Side-chain changes in a minibinder against a bacterial HEPN domain protein

The target, a bacterial HEPN domain-containing protein: MTKEQQELLLKAQKSLQAAKLLLANAYPEYAASRAYYAMFYIAEAFLEGEGLSFSKHSAVIAAFGKEFAKPQRVSPDFHRYLIEAQELRSAGDYGHLDAVTDDQAREQIERAEQFLAVAIPEINKIIT

The starting minibinder, 81 residues long: PSPEAIRRTLELYRKVAGVLAEDLERIDNPDNKREARRRFAEFEAARRRLAAAEGDDEWARRRRVIRREARRLMRTLNRHA

Computed backbone of the complex, before any changes:
């Protein structure tokens, strides 16, 4: 695991901690946003191992799908989770107080935890 | 509210402020960052006013204000992330 990959996975862990704090204190919309960023940083960590980086979120999500999910180097579920998390974050952006429920935010946090648990051993296999 | 509940609530918003400040600093577009800084300043002012509240009625009113300001800032940060 390279230094940049370690930093990205640390950002993912910090984003998950923030999401849990926010959910526990009745901010499910922003908790879901932080869970999305946790999964986004994990996807960036995988791409970094291929020497790939992008400035746009859509490019990161598409490249992760192409390079890891489609060839089943990781479960395709994680690409779907990342897409669904981005869609849920976008729903919250339109200003509705009830756009994201506590259960939806909790699900995003659980998905991000699953992704992180897979990513650590898989990224360690890729590098020397 | 008890002194313990007051301290717990203020500590919560201190931690929330830290999360929101980190998210703000990651904004690349300078106009968007300036907008987020204005919203953050409003949230911080609401946090200071909550800390200075005297009596249950004032505390309750200012707690509703900071909750509203936090949500407004979070929505701004989501748009600009």
């Amino acid at each position: 695991m390279t230094k940049e990959q370690q930093e990205l996975l640390l950002k993912a862990q910090k984003s998950l901690q923030a999401a849990k704090l926010l959910l526990a204190n009745a901010y499910p919309e922003y908790a879901a946003s932080r869970a999305y960023y946790a999964m986004f940083y994990i996807a960036e960590a995988f791409l970094e191992g291929e020497g790939l980086s992008f400035s746009k979120h859509s490019a990161v999500i598409a490249a992760f799908g192409k390079e890891f999910a489609k060839p089943q180097r990781v479960s395709p579920d994680f690409h779907r989770y990342l897409i669904e998390a981005q869609e849920l974050r976008s729903a919250g952006d339109y200003g509705h107080l009830d756009a994201v429920t506590d259960d939806q935010a909790r699900e995003q946090i659980e998905r991000a935890e699953q992704f992180l648990a897979v990513a650590i051993p898989e990224i360690n296999k890729i590098i020397t | 509210p008890s002194p313990e509940a007051i301290r717990r609530t203020l500590e919560l918003y201190r931690k929330v402020a830290g999360v929101l400040a980190e998210d703000l600093e990651r904004i690349d577009n300078p106009d968007n960052k300036r907008e987020a800084r204005r919203r953050f300043a409003e949230f911080e002012a609401a946090r200071r006013r909550l800390a200075a509240a005297e009596g249950d009625d004032e505390w309750a009113r200012r707690r509703r204000v900071i909750r509203r300001e936090a949500r407004r800032l979070m929505r701004t940060l989501n748009r600009h992330a």

The site is mostly helical. The target offers a nonpolar patch at A18, L21 and L22, then N25, a loop carrying A26 and Y27, and the ring of Y30. Beyond that lies a more polar region made of S33, R34, Y37, R89 and D93. The binder meets this surface with helices 1 and 3 and its last residue. All structures and binding outcomes here are computed, not measured.

1. With A81Q, predicted binding goes up. The binder's terminal alanine only rests against target Y37. Glutamine keeps that contact and hydrogen-bonds to target R34, while backbone hydrogen bonds form with Y37 and R89. A longer, polar side chain seems to suit this polar end of the site, and A81Q is carried forward.

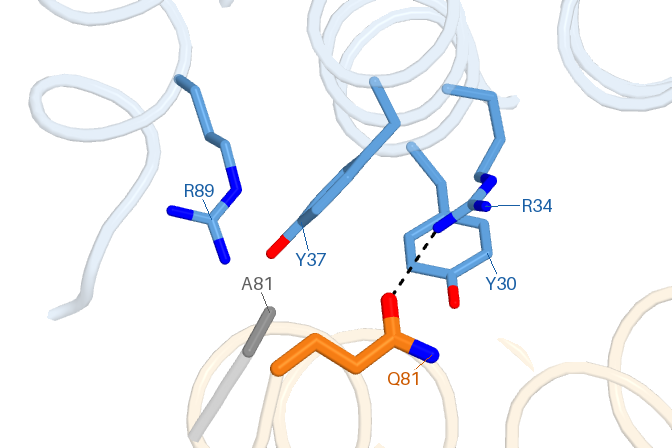
A81Q beside target Y30, R34, Y37 and R89, with the old side chain in gray, the new one in orange and target residues in blue. Only one of the repeated predictions is pictured each time, with dashes for its possible hydrogen bonds; the text follows the consensus of the predictions, so the two can differ.

2. Introduce V16E and you get a decline in predicted binding. In binder helix 1, V16 sits against target L21. Glutamate instead meets L22 and Y27 and hydrogen-bonds to N25. Elsewhere, binder D23 stops packing against target Y30, and binder Q81 loses its backbone bond to R89. The new hydrogen bond probably cannot pay for putting a charge in a largely nonpolar patch.

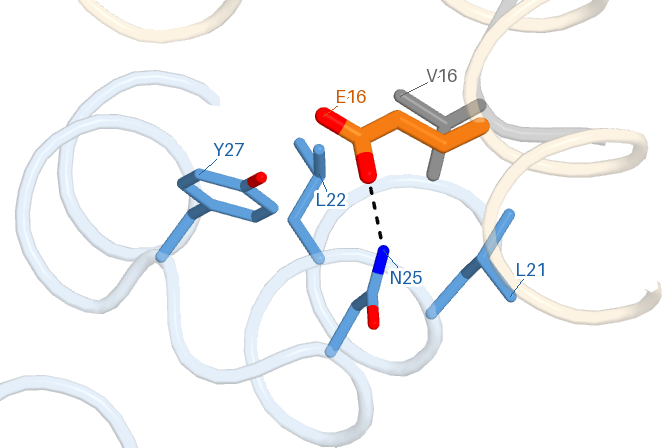
V16E with target L21, L22, N25 and Y27.

3. Predicted affinity following V16A+R67M+L77F turns out far lower. The original residues touch target L21, the A26/Y27 loop and Y30, respectively. The mutant cannot be placed reliably on the target, so there are no new contacts to compare, and no single change can be blamed.

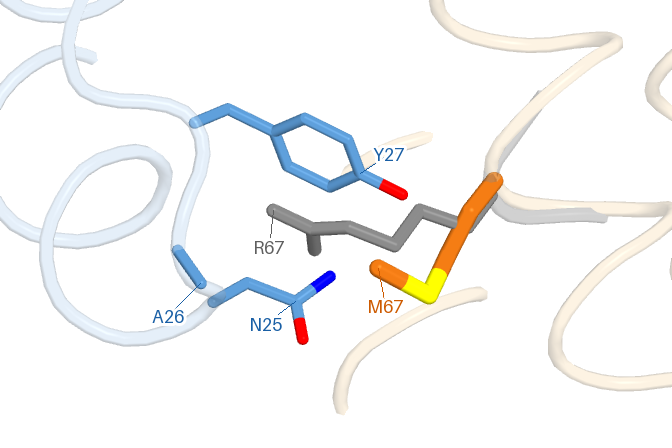
R67M near target N25, A26 and Y27, with the mutant laid onto the earlier pose.

4. Against the target, the L77W mutant is predicted to perform far worse than the best design so far. L77, in binder helix 3, packs against target Y30, whereas tryptophan only grazes it. Binder L12 and M74 pick up nonpolar contacts, but L20 leaves target Y30, A70 leaves Y27, and Q81 loses its bond to R34. The indole is probably too bulky to fit without displacing its neighbors.

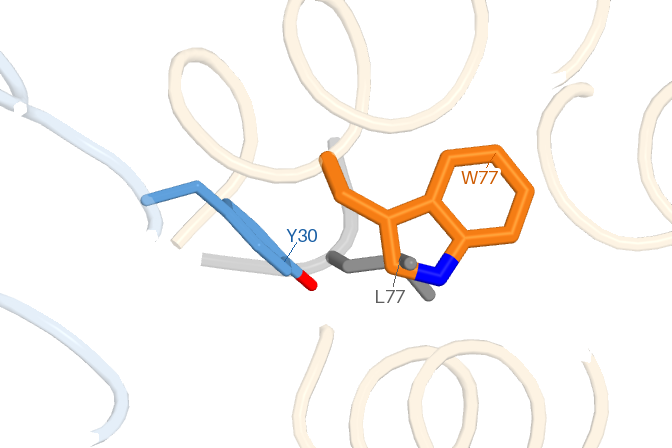
L77W next to target Y30.

5. What happens to modelled binding with L20W is that it drops sharply. L20 approaches target Y30 from binder helix 1, and with tryptophan there, no trustworthy bound arrangement emerges. Crowding around Y30 is a plausible cause, though there are no contacts to confirm it.

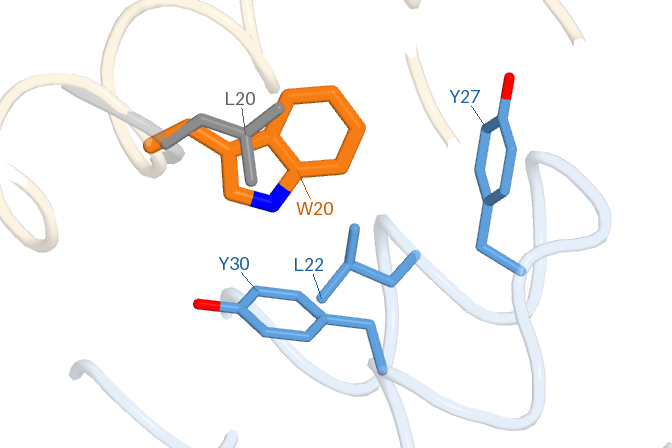
L20W overlaid on the earlier pose, with target L22, Y27 and Y30.

6. Introduce Y13Q+A70T+M74L and you get a large decline in predicted binding. On the binder, Q13 loses the tyrosine's hydrogen bond and packing with target Y27, T70 adds a hydrogen bond to Y27, and L74 trades Y27 for L22 while keeping Y30. The binder shifts, taking its L20 and D23 off target Y30. That may explain the drop, but this mutant does not separate the three changes.

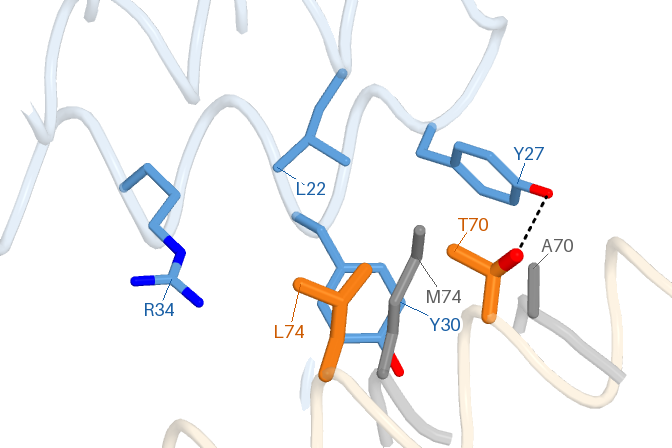
M74L and A70T among target L22, Y27, Y30 and R34.

7. Computed affinity following N78I turns out lower. The asparagine in binder helix 3 hydrogen-bonds to target S33. Isoleucine keeps the backbone bond to R89 and lies against Y30, S33 and D93, but its side chain cannot hydrogen-bond. Even with binder R75 now reaching target G95, extra packing appears to be a poor substitute for a polar partner here.

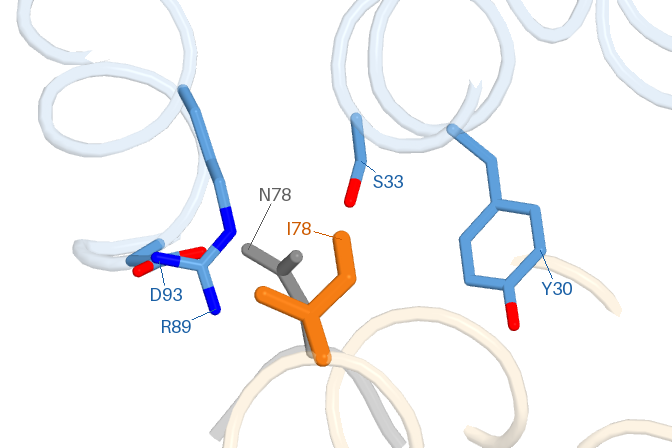
N78I with target Y30, S33, R89 and D93.

8. The L20V+D23Q+Q81D mutant is expected to perform far worse than the best design so far. Beforehand, binder L20 and D23 both contact target Y30, D23 forms a salt bridge with target R34, and Q81 hydrogen-bonds to that same arginine. The changes shorten the leucine, neutralize the aspartate and add an acid at the terminus. The resulting placement is too uncertain to show which matters.

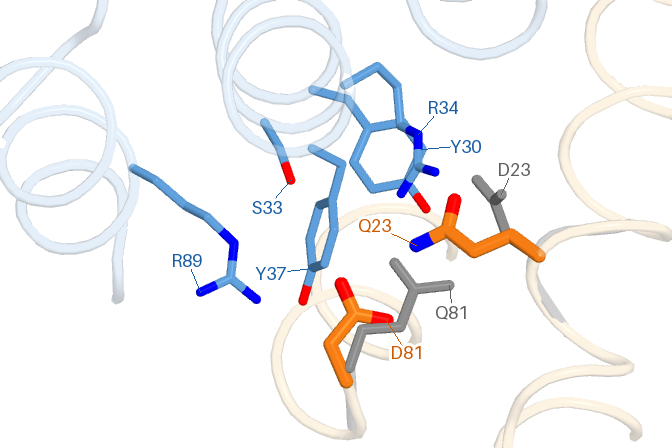
Q81D and D23Q laid onto the earlier pose, near target Y30, S33, R34, Y37 and R89.

9. With M74L alone, predicted binding goes down steeply. Binder M74 spans target Y27 and Y30, while leucine reaches only Y30. The binder again shifts, and its L20 and D23 lose Y30. This change is thus enough to produce a drop like that of mutant 6, perhaps because branched leucine lacks methionine's reach and flexibility.

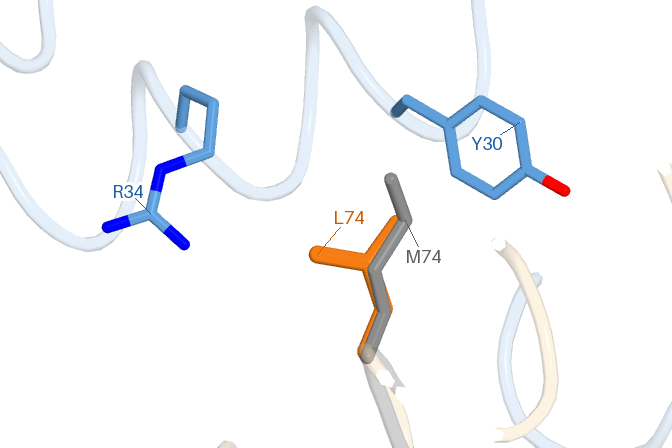
M74L with target Y30 and R34, the old binder laid onto the new pose.

10. Introduce R26K+R67L+R71E and what you get is much weaker modelled binding. Binder K26 remains near the like charge of target R34, though it adds a hydrogen bond to Y41. L67 keeps target Y27 but loses arginine's bond to the A26 backbone. E71 leaves Y27 and sits near target E29, and binder Q81 comes off Y37. Acid-to-acid repulsion and a looser hold on the loop could both contribute.

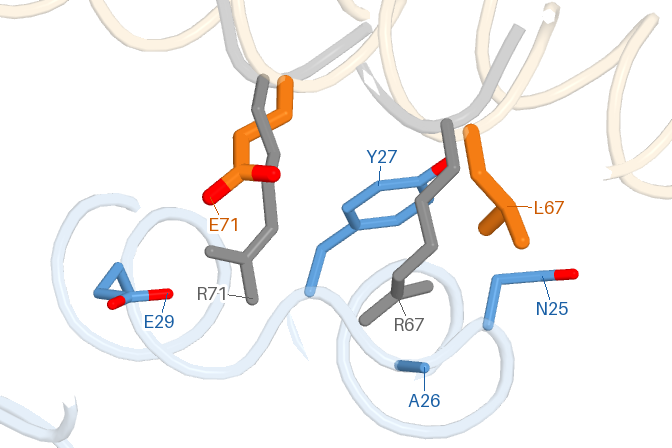
R67L and R71E beside target N25, A26, Y27 and E29.

11. Predicted affinity after V19F comes out far lower. V19, in binder helix 1, contacts target A18, and phenylalanine reaches R34 as well. The binder moves, gaining contacts with target L21, D93 and L97 while its L20 and D23 let go of Y30. The large ring seems to lever helix 1 out of place.

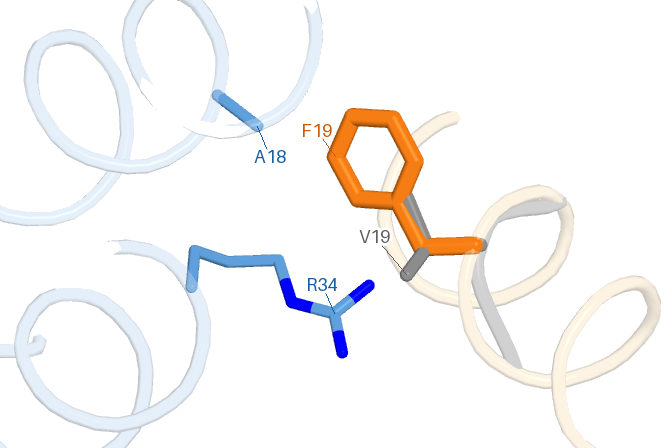
V19F with target A18 and R34, the old binder superimposed on the new pose.

12. Against the target, the L12R mutant is predicted to perform on par with the best design so far. Binder L12 only brushes target L21 and N25, while arginine settles against N25. This position on helix 1 looks peripheral, which may be why a charge is tolerated. The change is not kept.

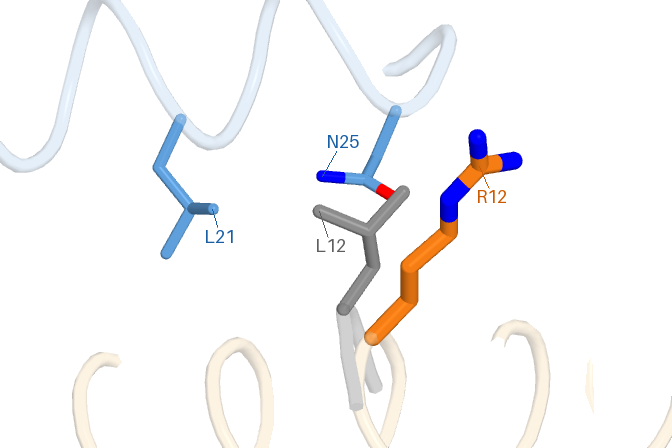
L12R near target L21 and N25.

13. What happens to computed binding with A70E is that it goes down. Binder A70 lies against target Y27. Glutamate keeps that contact and adds a hydrogen bond, but binder Y13 loses its own bond to Y27 and R71 no longer packs there. A larger, charged residue probably disturbs the arrangement around the ring.

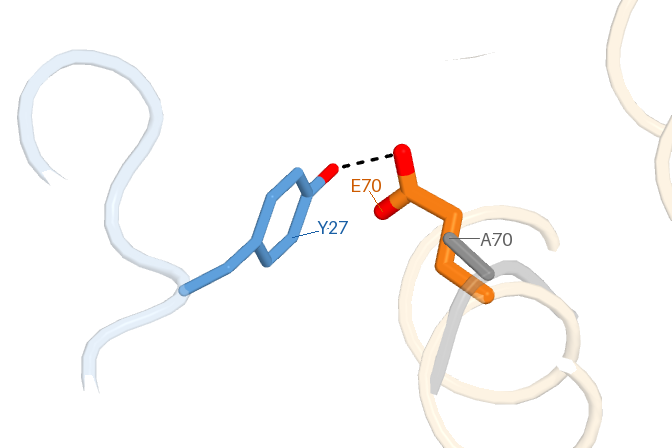
A70E next to target Y27.

14. Introduce V16L and you get no real shift in predicted binding. Leucine exchanges valine's contact with target L21 for L22 and Y27, and binder M74 also gains L22. Glutamate reaches those same residues in mutant 2 and fares worse, which suggests that staying nonpolar matters more here than exact size. Valine stays.

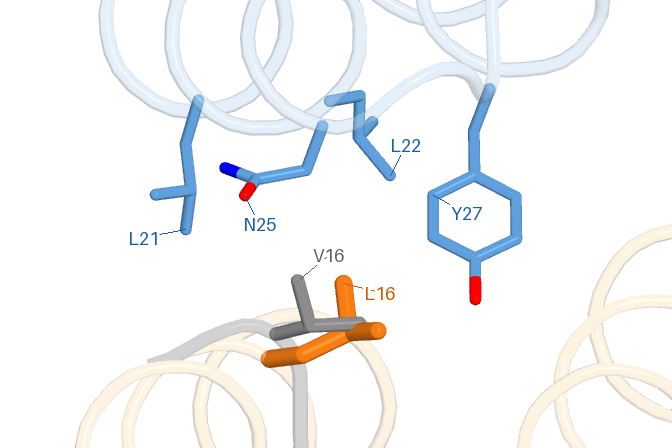
V16L among target L21, L22, N25 and Y27.

15. Modelled affinity following L12G turns out higher. Leucine makes only glancing contact with target L21 and N25, and glycine just skims N25. The other difference is that binder Q81 loses its backbone bond to target R89, so the contacts do not explain the gain. L12G joins A81Q in the best design so far.

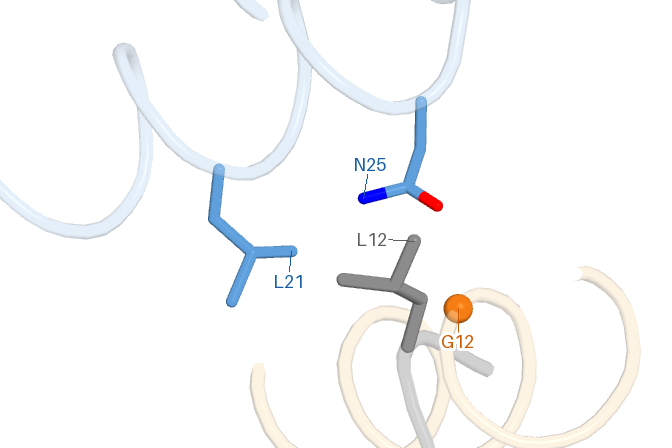
L12G beside target L21 and N25.

16. The D23N mutant is predicted to perform worse than the best design so far. Asparagine preserves the hydrogen bond to target Y30 but gives up the salt bridge to R34 and the packing against both. Binder R67 gains a bond to the target A26 backbone, while N78 and Q81 lose bonds to target R89 and Y30, respectively. Since aspartate and asparagine are nearly the same shape, the missing charge is the likely cause.

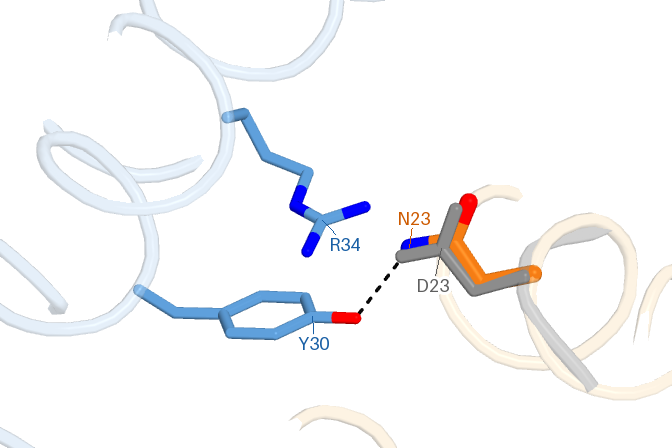
D23N with target Y30 and R34.

17. With M74V, predicted binding falls a long way. Methionine bridges target Y27 and Y30, and the valine mutant has no dependable placement on the target. A short, branched side chain presumably cannot cover both rings, in line with the leucine result.

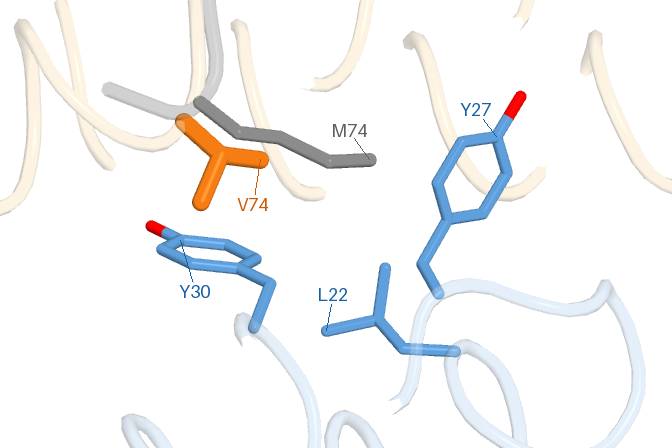
M74V laid onto the earlier pose, with target L22, Y27 and Y30.

18. Introduce Y13A+V19I+A51R and you get an improvement in predicted binding. Binder I19 extends valine's contact with target A18 to L21 and L22. A13 gives up target Y27 and scarcely reaches N25, while position 51, in binder helix 2, has no lasting target contact before or after. Binder R67 also gains a bond to the target A26 backbone. Fuller packing by I19 is a reasonable guess, but no mutant isolates it. All three changes are carried forward.

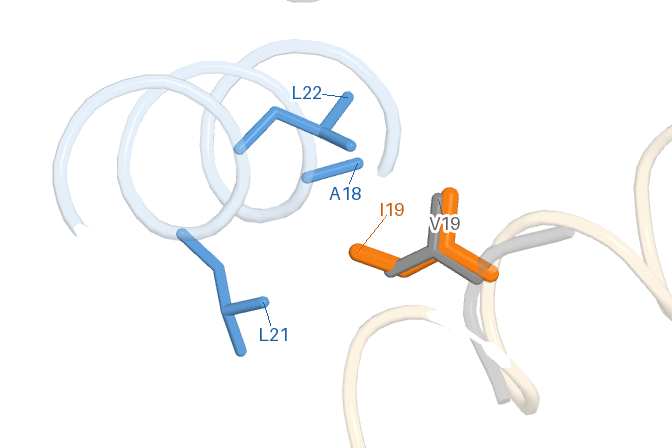
V19I with target A18, L21 and L22.

19. Computed affinity following M74F turns out far lower. Phenylalanine touches both target Y27 and Y30, as methionine does, and the only contact lost is between binder R71 and Y27. That hardly accounts for so large a drop. A rigid ring may simply fit between the tyrosines less well than a flexible chain.

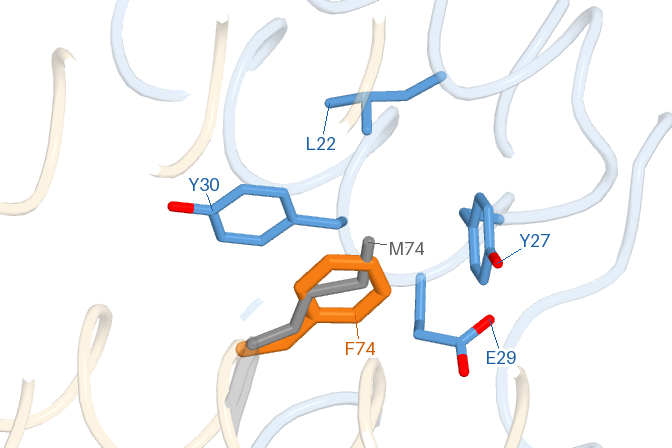
M74F among target L22, Y27, E29 and Y30.

The best design overall is mutant 18, which carries L12G+Y13A+V19I+A51R+A81Q. It is predicted to bind far better than the start, and its interface is modelled with confidence.

Its sequence: PSPEAIRRTLEGARKVAGILAEDLERIDNPDNKREARRRFAEFEAARRRLRAAEGDDEWARRRRVIRREARRLMRTLNRHQ

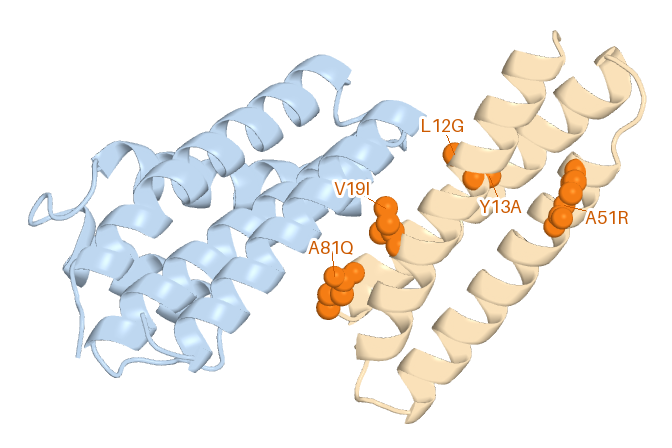
The whole final complex, with the target in pale blue, the binder in pale orange and side chains that differ from the start as orange spheres.

So what does this target want? The predictions favor a close fit around target Y27 and Y30. On the binder, that means methionine at 74, where leucine, valine and phenylalanine all cost heavily. It also means leucine over tryptophan at 20 and 77, and alanine over glutamate at 70. Binder R67 and R71 flank target Y27 and look worth keeping, although they are only changed in combinations.

At the polar end, the predictions favor an acid at binder position 23 to pair with target R34, asparagine at 78 for S33 and D93, and glutamine at 81 for Y30, R34 and Y37. Over target A18, L21 and L22, they favor medium-sized aliphatic residues: valine or leucine at binder position 16, and valine or isoleucine at 19. Binder positions 12 and 13 can be small.

The things to avoid are new aromatic bulk in the middle of the interface, acids at 16 or 70, and trading the polar side chain at 78 for a nonpolar one. Be wary, too, of anything that pulls binder L20 and D23 off target Y30, since contacts gained elsewhere do not rescue predicted binding in those mutants.